Biochemist: A loop histidine, with aromatic and aliphatic side chains around it, marks this site on the ascorbate-specific PTS system EIIA component from Coriobacteriia. The binder is a nanobody, and both chains are numbered sequentially, without an antibody numbering scheme.

Target: MLKDLLTTDLVSIGAHAEDWREAVRVAGGLLERAGKCDSSYTDAMIASVEKFGPYMVLEEGIAMPHAQSDGNVSEPGICVVTLAEPVKFGHEEFDPVRVLIGICAPDPKAHLAALSELSVIFECEDVVDRLCACKSAEEVLATIEALL

Starting nanobody: QVQLQESGGGLVQAGGSLRLSCAASERTIINLAIGWFRQGPGKEREFAAAITRNGGITYYADSVKGRFTISRDNDKNTVYLQMNSLKPDDTAVYYCAAMLFFLEDYVSVPEAYLYWGQGTQVTVSS

Co-folded model of the target and the binder:
Amino acid sequence: MLKDLLTTDLVSIGAHAEDWREAVRVAGGLLERAGKCDSSYTDAMIASVEKFGPYMVLEEGIAMPHAQSDGNVSEPGICVVTLAEPVKFGHEEFDPVRVLIGICAPDPKAHLAALSELSVIFECEDVVDRLCACKSAEEVLATIEALL
Amino acid sequence: QVQLQESGGGLVQAGGSLRLSCAASERTIINLAIGWFRQGPGKEREFAAAITRNGGITYYADSVKGRFTISRDNDKNTVYLQMNSLKPDDTAVYYCAAMLFFLEDYVSVPEAYLYWGQGTQVTVSS
Repeated sequence: MLKDLLTTDLVSIGAHAEDWREAVRVAGGLLERAGKCDSSYTDAMIASVEKFGPYMVLEEGIAMPHAQSDGNVSEPGICVVTLAEPVKFGHEEFDPVRVLIGICAPDPKAHLAALSELSVIFECEDVVDRLCACKSAEEVLATIEALL
Repeated sequence: QVQLQESGGGLVQAGGSLRLSCAASERTIINLAIGWFRQGPGKEREFAAAITRNGGITYYADSVKGRFTISRDNDKNTVYLQMNSLKPDDTAVYYCAAMLFFLEDYVSVPEAYLYWGQGTQVTVSS
């Protein structure tokens, strides 16, 4: 299901970000450029971290940018970003982040289903190292597919 | 991965109080938004209360607002549900659940919670 949504144009390898806001904008930008959402969805992800703290940091080294959609997501989407340098989100346990898996969906049910399908990734202890070792978008797709 | 353990259930007279506890294993509870749900006899599971991970923002179902208080003690890695002025209609199995990926509008939606405890029975006699 979600593996069918990840294409090479939704992968960014070795992305540069000076802080967590820039890292989230890299992930949001991939979804925006692929036509999945507009920039207000990315703004919502950032605003949610400012309000609730680094909720999107789910395990050591990995964040899953997501927010509630509000008419700003037209299609379901998933993106993968590996960072050139780790970025701190302010999480007490799981910082710094090296990988972001961003997700959007226009429908609350699809949104929850997508998050549940991806939860398997966060149980794999070496997923961050495996994704960061990828040298191409195709390798990232294969790695994600093997986990799902 | 995350295991949740409820405690504190039991039998209590109407008008009485109980305090439920929810402790997490393998992950500090501060990293989880925690919700309490309950399922009475012959009913669907329904939302009672929730507390956000870092900010301590709380949410309550209308049926328990003013009588139940959710709180967290991060030093003890525990979330509490203080239940006062209990009524027979509060009789249910109470589950704590954790929302890993926080979505505020979904705090009352059981499907948004990935990790669930085994439940603890609360029985309120008249």

Structural biologist: All structures here are computed rather than measured, as is every verdict on whether binding rises, falls or holds. Each variant is compared with the parent sequence, the best design up to that point.

Biochemist: What happens when nanobody Ile30, in CDR1, goes to Ser?

Structural biologist: It comes out ahead in the prediction, and Ser30 is carried forward. Ile30 only grazes target Glu92, and serine only grazes Glu93. A small polar residue may suit this acidic loop better. Binder Arg53 also gains a salt bridge to Glu92, though some hydrogen bonds elsewhere disappear.

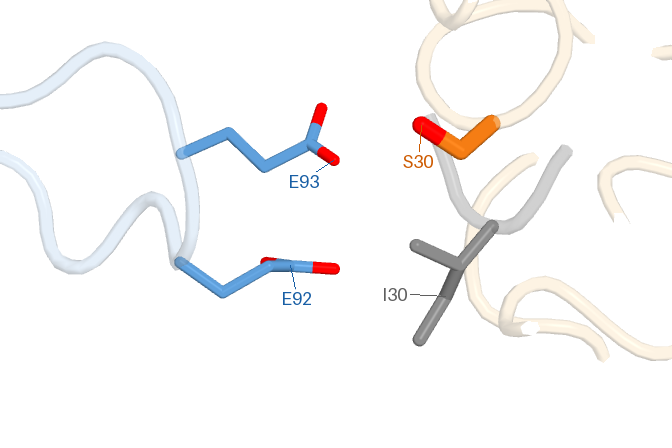
Ile30 to Ser near target Glu92 and Glu93, with the old side chain gray, the new one orange and target residues blue. Here and below, any dashes link polar atoms that lie close in one sampled model; some don't hold up in repeat predictions, and the text doesn't count them.

Biochemist: And Asn31 to Leu, Arg53 to Trp, Phe101 to Leu and Tyr106 to Phe together?

Structural biologist: That variant falls behind in the prediction. Asn31 and CDR2's Arg53 both hydrogen-bond to target His91, while their replacements make no lasting contact. In CDR3, Leu101 trades target Met64 for Ile103 and His111, and Phe106 keeps Pro108 but loses Gln68. The whole nanobody shifts, so blame is hard to assign.

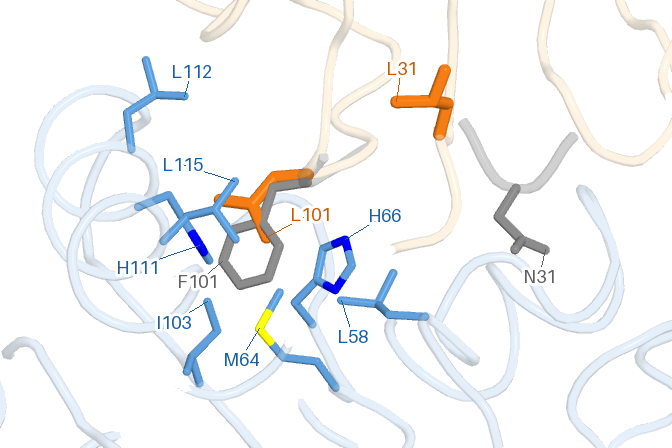
Phe101 to Leu and Asn31 to Leu, with target residues including Leu58, Met64, His66 and Leu115.

Biochemist: What about Arg27 to Phe, in CDR1?

Structural biologist: The prediction puts it far behind. Neither side chain holds a steady contact with the target here, and the minor rearrangements elsewhere do not explain so large a drop.

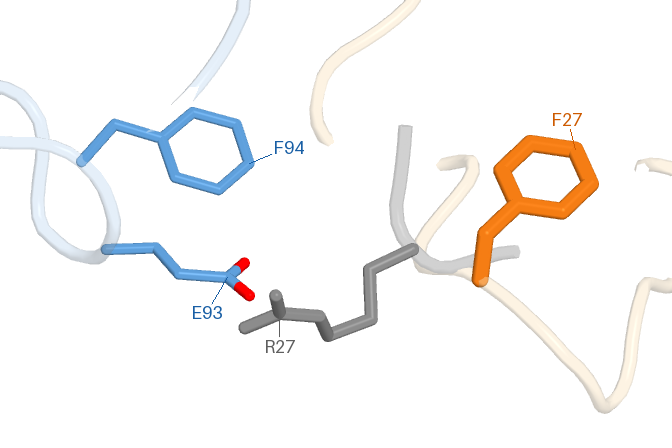
Arg27 to Phe, with target Glu93 and Phe94.

Biochemist: Asn31 to Leu by itself?

Structural biologist: It lands far behind, with no reliable predicted placement on the target. Asn31 hydrogen-bonds to target His91 and rests against Phe94. Leucine's side chain cannot make that bond, which may matter with this parent's surrounding residues.

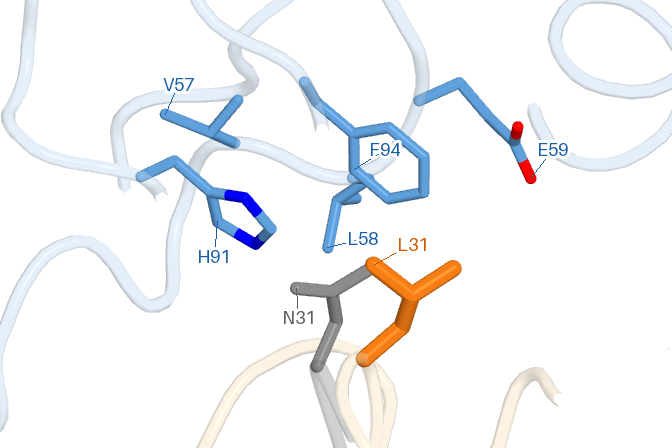
Asn31 to Leu, overlaid on the parent's pose, with target Leu58, His91 and Phe94.

Biochemist: How does Arg53 to Trp fare with Phe102 to Leu?

Structural biologist: The pair comes out behind in the prediction. Arg53 lies against target Pro54 and Tyr55 and bonds to His91 and Glu92, whereas Trp53 finds no stable partner. In CDR3, Leu102 keeps phenylalanine's contacts with target Phe52 and Tyr55 and its backbone hydrogen bond to His66. The visible loss is at 53, but either replacement could contribute.

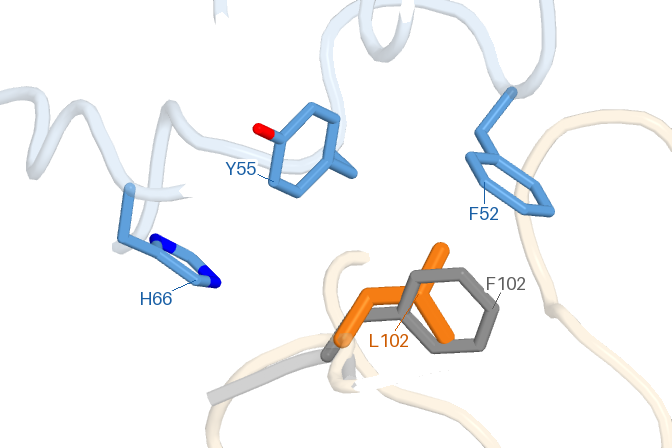
Phe102 to Leu, with target Phe52, Tyr55 and His66.

Biochemist: Take Leu103 to Tyr with Val109 to Asp, both in CDR3.

Structural biologist: This variant moves ahead in the prediction and becomes the parent sequence. Leu103 touches target Gln68 and His111, while the broader tyrosine ring spreads over His66, Ala67, Gln68 and Pro108. Val109 has no regular partner, but aspartate forms a salt bridge with target Lys109, which binder Tyr106 and Glu111 now touch too. Ring packing and charge pairing may both help.

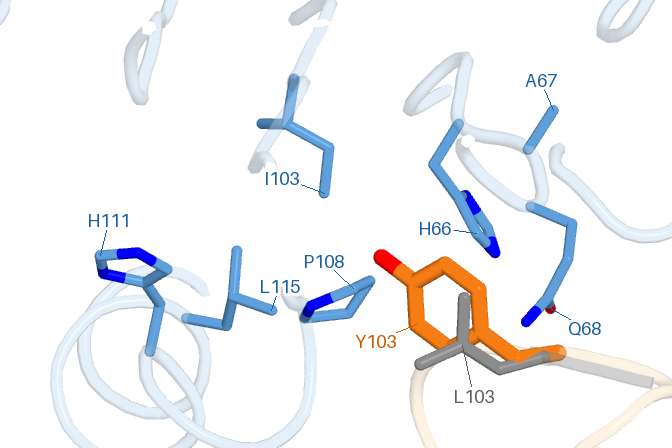
Leu103 to Tyr, with target residues including His66, Ala67, Gln68 and Pro108.

Biochemist: Phe101 to Lys with Tyr103 to Gly?

Structural biologist: Far behind, and the prediction cannot settle on a binding arrangement. Phe101 sits in a largely hydrophobic pocket formed by target Leu58, Met64, His66, Ile103, Leu115 and Leu118. Lysine would bring a charge into it, while glycine removes the ring covering the neighboring surface. Both are plausibly costly.

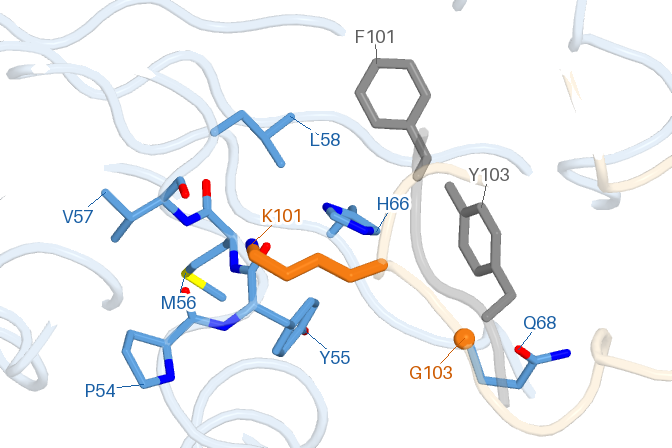
Phe101 to Lys and Tyr103 to Gly, overlaid on the parent's pose, with target Tyr55, Leu58, His66 and Gln68.

Biochemist: What does Phe102 to Leu do alone?

Structural biologist: It drops far behind in the prediction. Phe102 lies against target Phe52 and Tyr55, with its backbone bonded to His66, and here leucine holds none of those contacts consistently. Since leucine keeps them in the earlier pair, I infer that it can fit but seats less securely than a flat ring among aromatic neighbors.

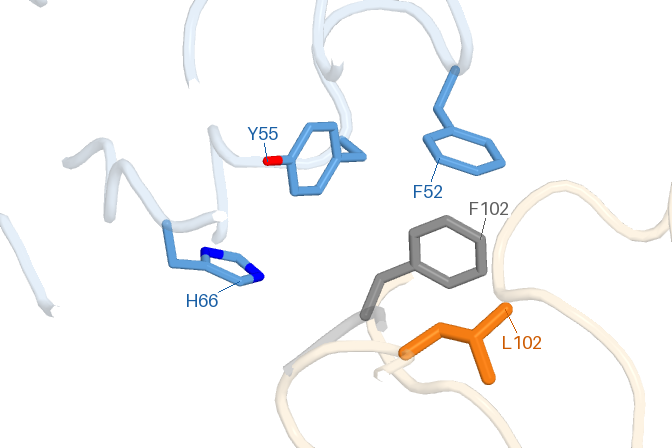
Phe102 to Leu beside target Phe52, Tyr55 and His66.

Biochemist: Consider Ser30 to Arg, Leu100 to Met, Phe101 to Ile and Asp105 to Leu.

Structural biologist: Together they finish far behind in the prediction. Arg30 turns a hydrogen bond with target Glu93 into a salt bridge, Met100 adds target Met64 to its Phe122 contact, and Leu105 stays on Gln68. But Ile101 no longer reaches target Leu58, Ile103 or Leu118, and binder Phe102 loses Tyr55. An underfilled pocket is a likely cause, though not an isolated one.

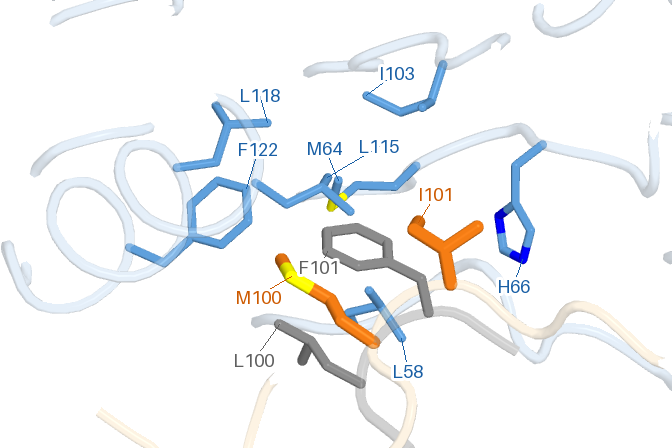
Phe101 to Ile and Leu100 to Met, with target residues including Met64, His66, Leu118 and Phe122.

Biochemist: And Ser30 to Arg, Asn31 to Leu, Leu32 to Pro and Arg53 to Trp?

Structural biologist: The prediction places this set ahead, so all four enter the parent sequence. Arg30 pairs with target Glu93 and leans on Phe94. Leu31 packs against Leu58, replacing asparagine's hydrogen bond to that residue's backbone. Pro32 touches target Tyr55 and Leu58, where Leu32 makes no lasting contact. Trp53 gives up the Glu92 salt bridge but covers Gly53, Pro54, Tyr55 and His91 and hydrogen-bonds to the backbone of target Phe52.

Leu31 and Trp53 appear earlier only in variants that fall behind, so context seems to matter. Proline may shape CDR1 to accommodate them, but no variant separates that effect.

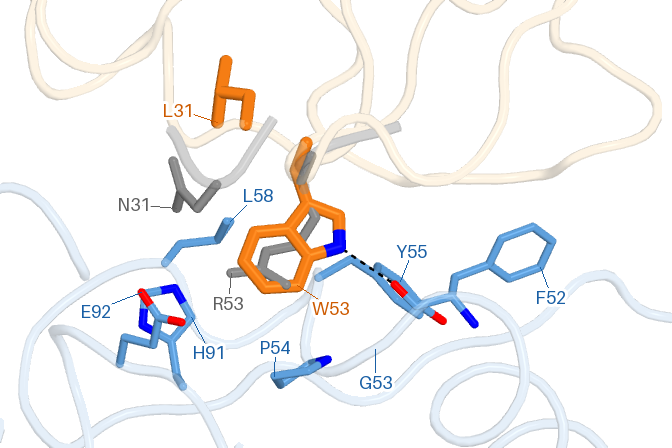
Arg53 to Trp and Asn31 to Leu, with target residues including Phe52, Pro54, Tyr55, Leu58 and His91.

Biochemist: What comes of Phe101 to Leu with Tyr106 to Arg?

Structural biologist: Predicted binding falls far behind. Leu101 picks up target His111 but loses Met64, Leu112 and Leu118. Arg106 retains Pro108 but not Gln68 or Lys109, and binder Asp109 loses its salt bridge. A positive charge near target Lys109 may be adding to the cost of a smaller pocket residue.

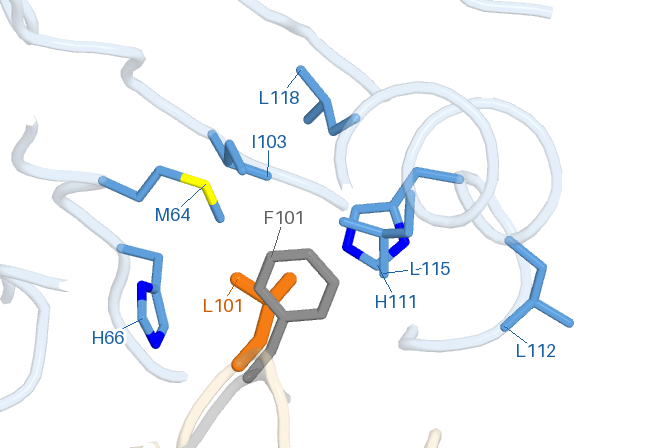
Phe101 to Leu, with target residues including Met64, His66, Leu112 and Leu118.

Biochemist: Tyr103 to Phe, Glu104 to Asp, Asp105 to Leu and Leu114 to Thr, all in CDR3?

Structural biologist: They trail the parent sequence in the prediction. Phe103 preserves tyrosine's contacts, but the shorter Asp104 loses the salt bridge to target Lys51. Leu105 drops the hydrogen bonds to Gln68, and Thr114 merely brushes target Leu112 and Ser116, where leucine packs. Several modest losses may add up.

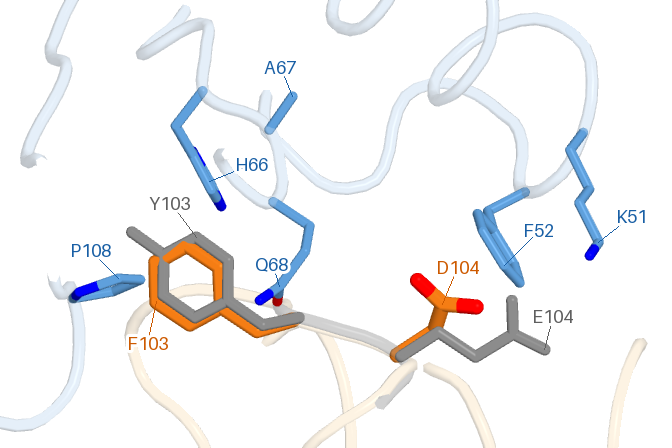
Tyr103 to Phe and Glu104 to Asp, with target residues including Lys51, Phe52, His66 and Gln68.

Biochemist: Leu100 to Asn?

Structural biologist: It comes out behind in the prediction. This CDR3 leucine rests on target Ser116, while asparagine only skims Leu58. Binder Leu31 also loses target Leu58, and Phe101 loses Leu112, suggesting that a nonpolar side chain here supports the nearby packing.

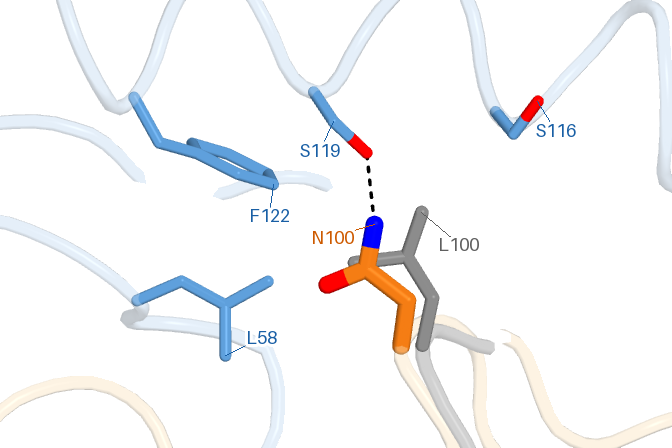
Leu100 to Asn, with target Leu58, Ser116, Ser119 and Phe122.

Biochemist: What if Trp53 goes back to Arg?

Structural biologist: The reversal slips behind in the prediction. Arginine regains the salt bridge to target Glu92 but gives up the packing from Gly53 through Tyr55 and on His91, along with the bond to Phe52's backbone. This single replacement shows that tryptophan is favored in the present parent, probably because its broad ring covers those loops.

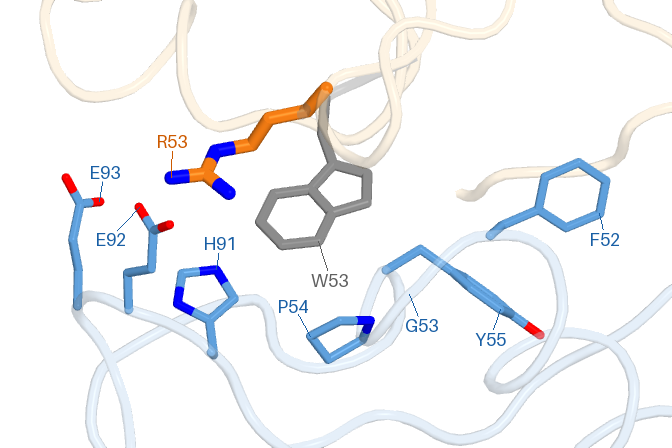
Trp53 to Arg, with target residues including Phe52, Pro54, Tyr55, His91 and Glu92.

Biochemist: How about Phe101 to Leu, Phe102 to Leu, Asp109 to Leu and Leu114 to Phe?

Structural biologist: That combination ends up behind in the prediction. Leu101 gains target His111 but misses Leu112 and Leu118, and Leu102 keeps its partners. Leu109 cannot form the salt bridge to target Lys109. Phe114 moves along the target helix, from Leu112 and Ser116 to Leu115, Ser116 and Ser119. The lost charge pair and altered pocket packing are both suspects.

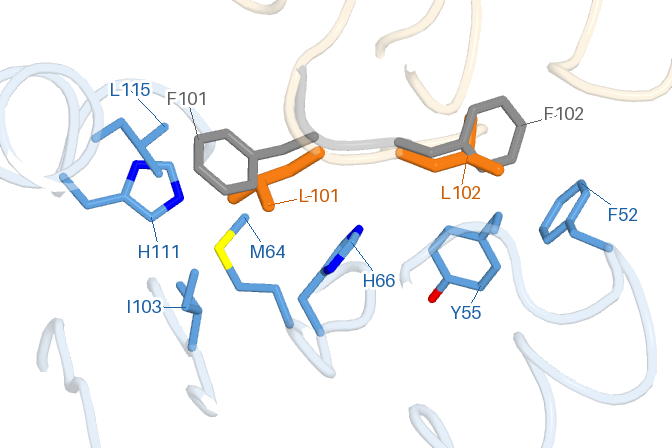
Phe101 to Leu and Phe102 to Leu, with target residues including Phe52, Tyr55, Met64 and His66.

Biochemist: Phe102 to Tyr?

Structural biologist: In the prediction, tyrosine comes out behind. It keeps the packing on target Phe52 and Tyr55 and the backbone bond to His66. The added hydroxyl finds no hydrogen-bond partner on the target, but the contacts offer no clear explanation.

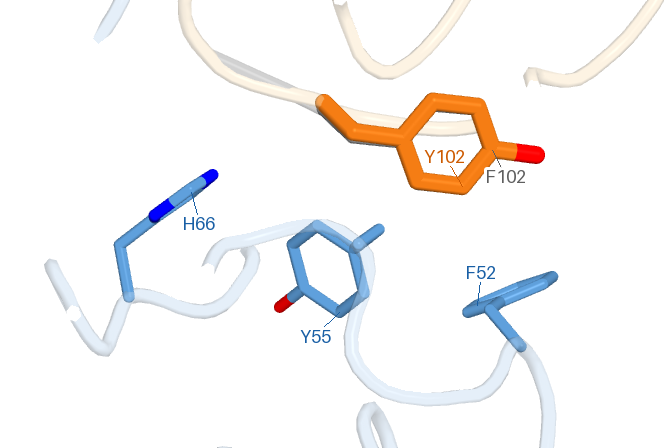
Phe102 to Tyr, with target Phe52, Tyr55 and His66.

Biochemist: And Arg27 to Phe with Phe102 to Leu?

Structural biologist: The prediction leaves these behind as well. In this parent, Arg27 forms a salt bridge with target Glu59 and a hydrogen bond to Phe122's backbone. Phenylalanine touches both residues but makes neither bond. Leu102 retains its contacts, although binder Tyr103 loses His66. Each replacement also falls behind alone in an earlier parent, so both may contribute.

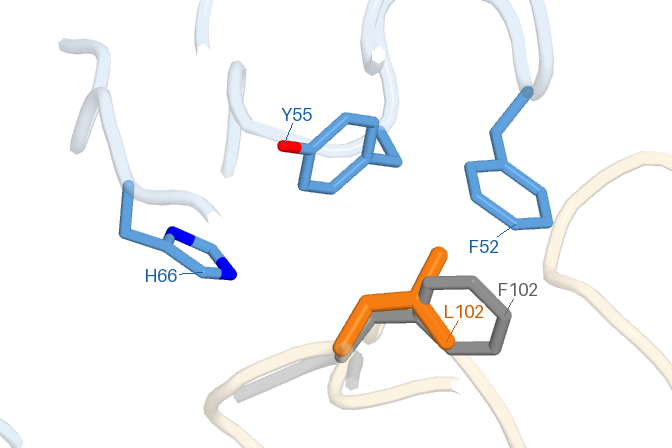
Phe102 to Leu, shown with target Phe52, Tyr55 and His66.

Biochemist: Which design is best overall?

Structural biologist: The one carrying Ile30 to Arg, Asn31 to Leu, Leu32 to Pro, Arg53 to Trp, Leu103 to Tyr and Val109 to Asp. It comes out far ahead of the starting nanobody in the prediction, with a confidently modelled interface.

Its sequence: QVQLQESGGGLVQAGGSLRLSCAASERTIRLPAIGWFRQGPGKEREFAAAITWNGGITYYADSVKGRFTISRDNDKNTVYLQMNSLKPDDTAVYYCAAMLFFYEDYVSDPEAYLYWGQGTQVTVSS

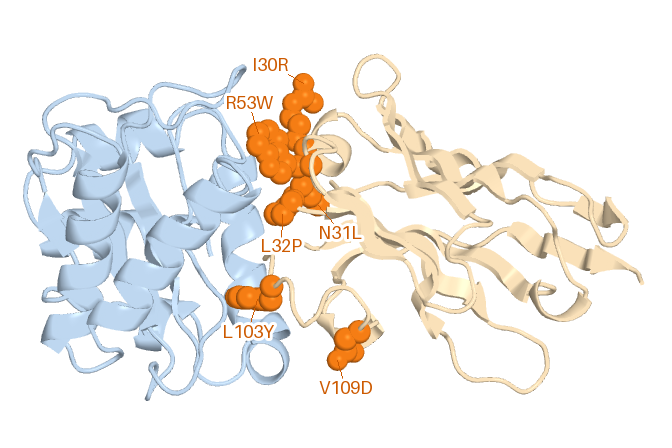
The whole final complex, with the target pale blue, the binder pale orange and side chains that differ from the start as orange spheres.

Biochemist: So what does this target want from a binder?

Structural biologist: The predictions favor an aromatic CDR3 core around target His66: Phe101 in the hydrophobic pocket, Phe102 against target Phe52 and Tyr55, and Tyr103 across Gln68 and Pro108. Nonpolar Leu100 appears to support it. Trp53 is favored over the target's Pro54 and Tyr55 in the design that also carries Arg30, Leu31 and Pro32.

Around that core, the best design matches charges: binder Arg27 with target Glu59, Arg30 with Glu93, Glu104 with Lys51, and Asp109 with Lys109. Most of these pairs are supported only by combined replacements.

The predictions argue against leucine or tyrosine at binder position 102, phenylalanine at 27, asparagine at 100, and Leu31 without its accompanying changes. Every variant with a smaller or charged residue at 101 also falls behind, though always alongside other replacements.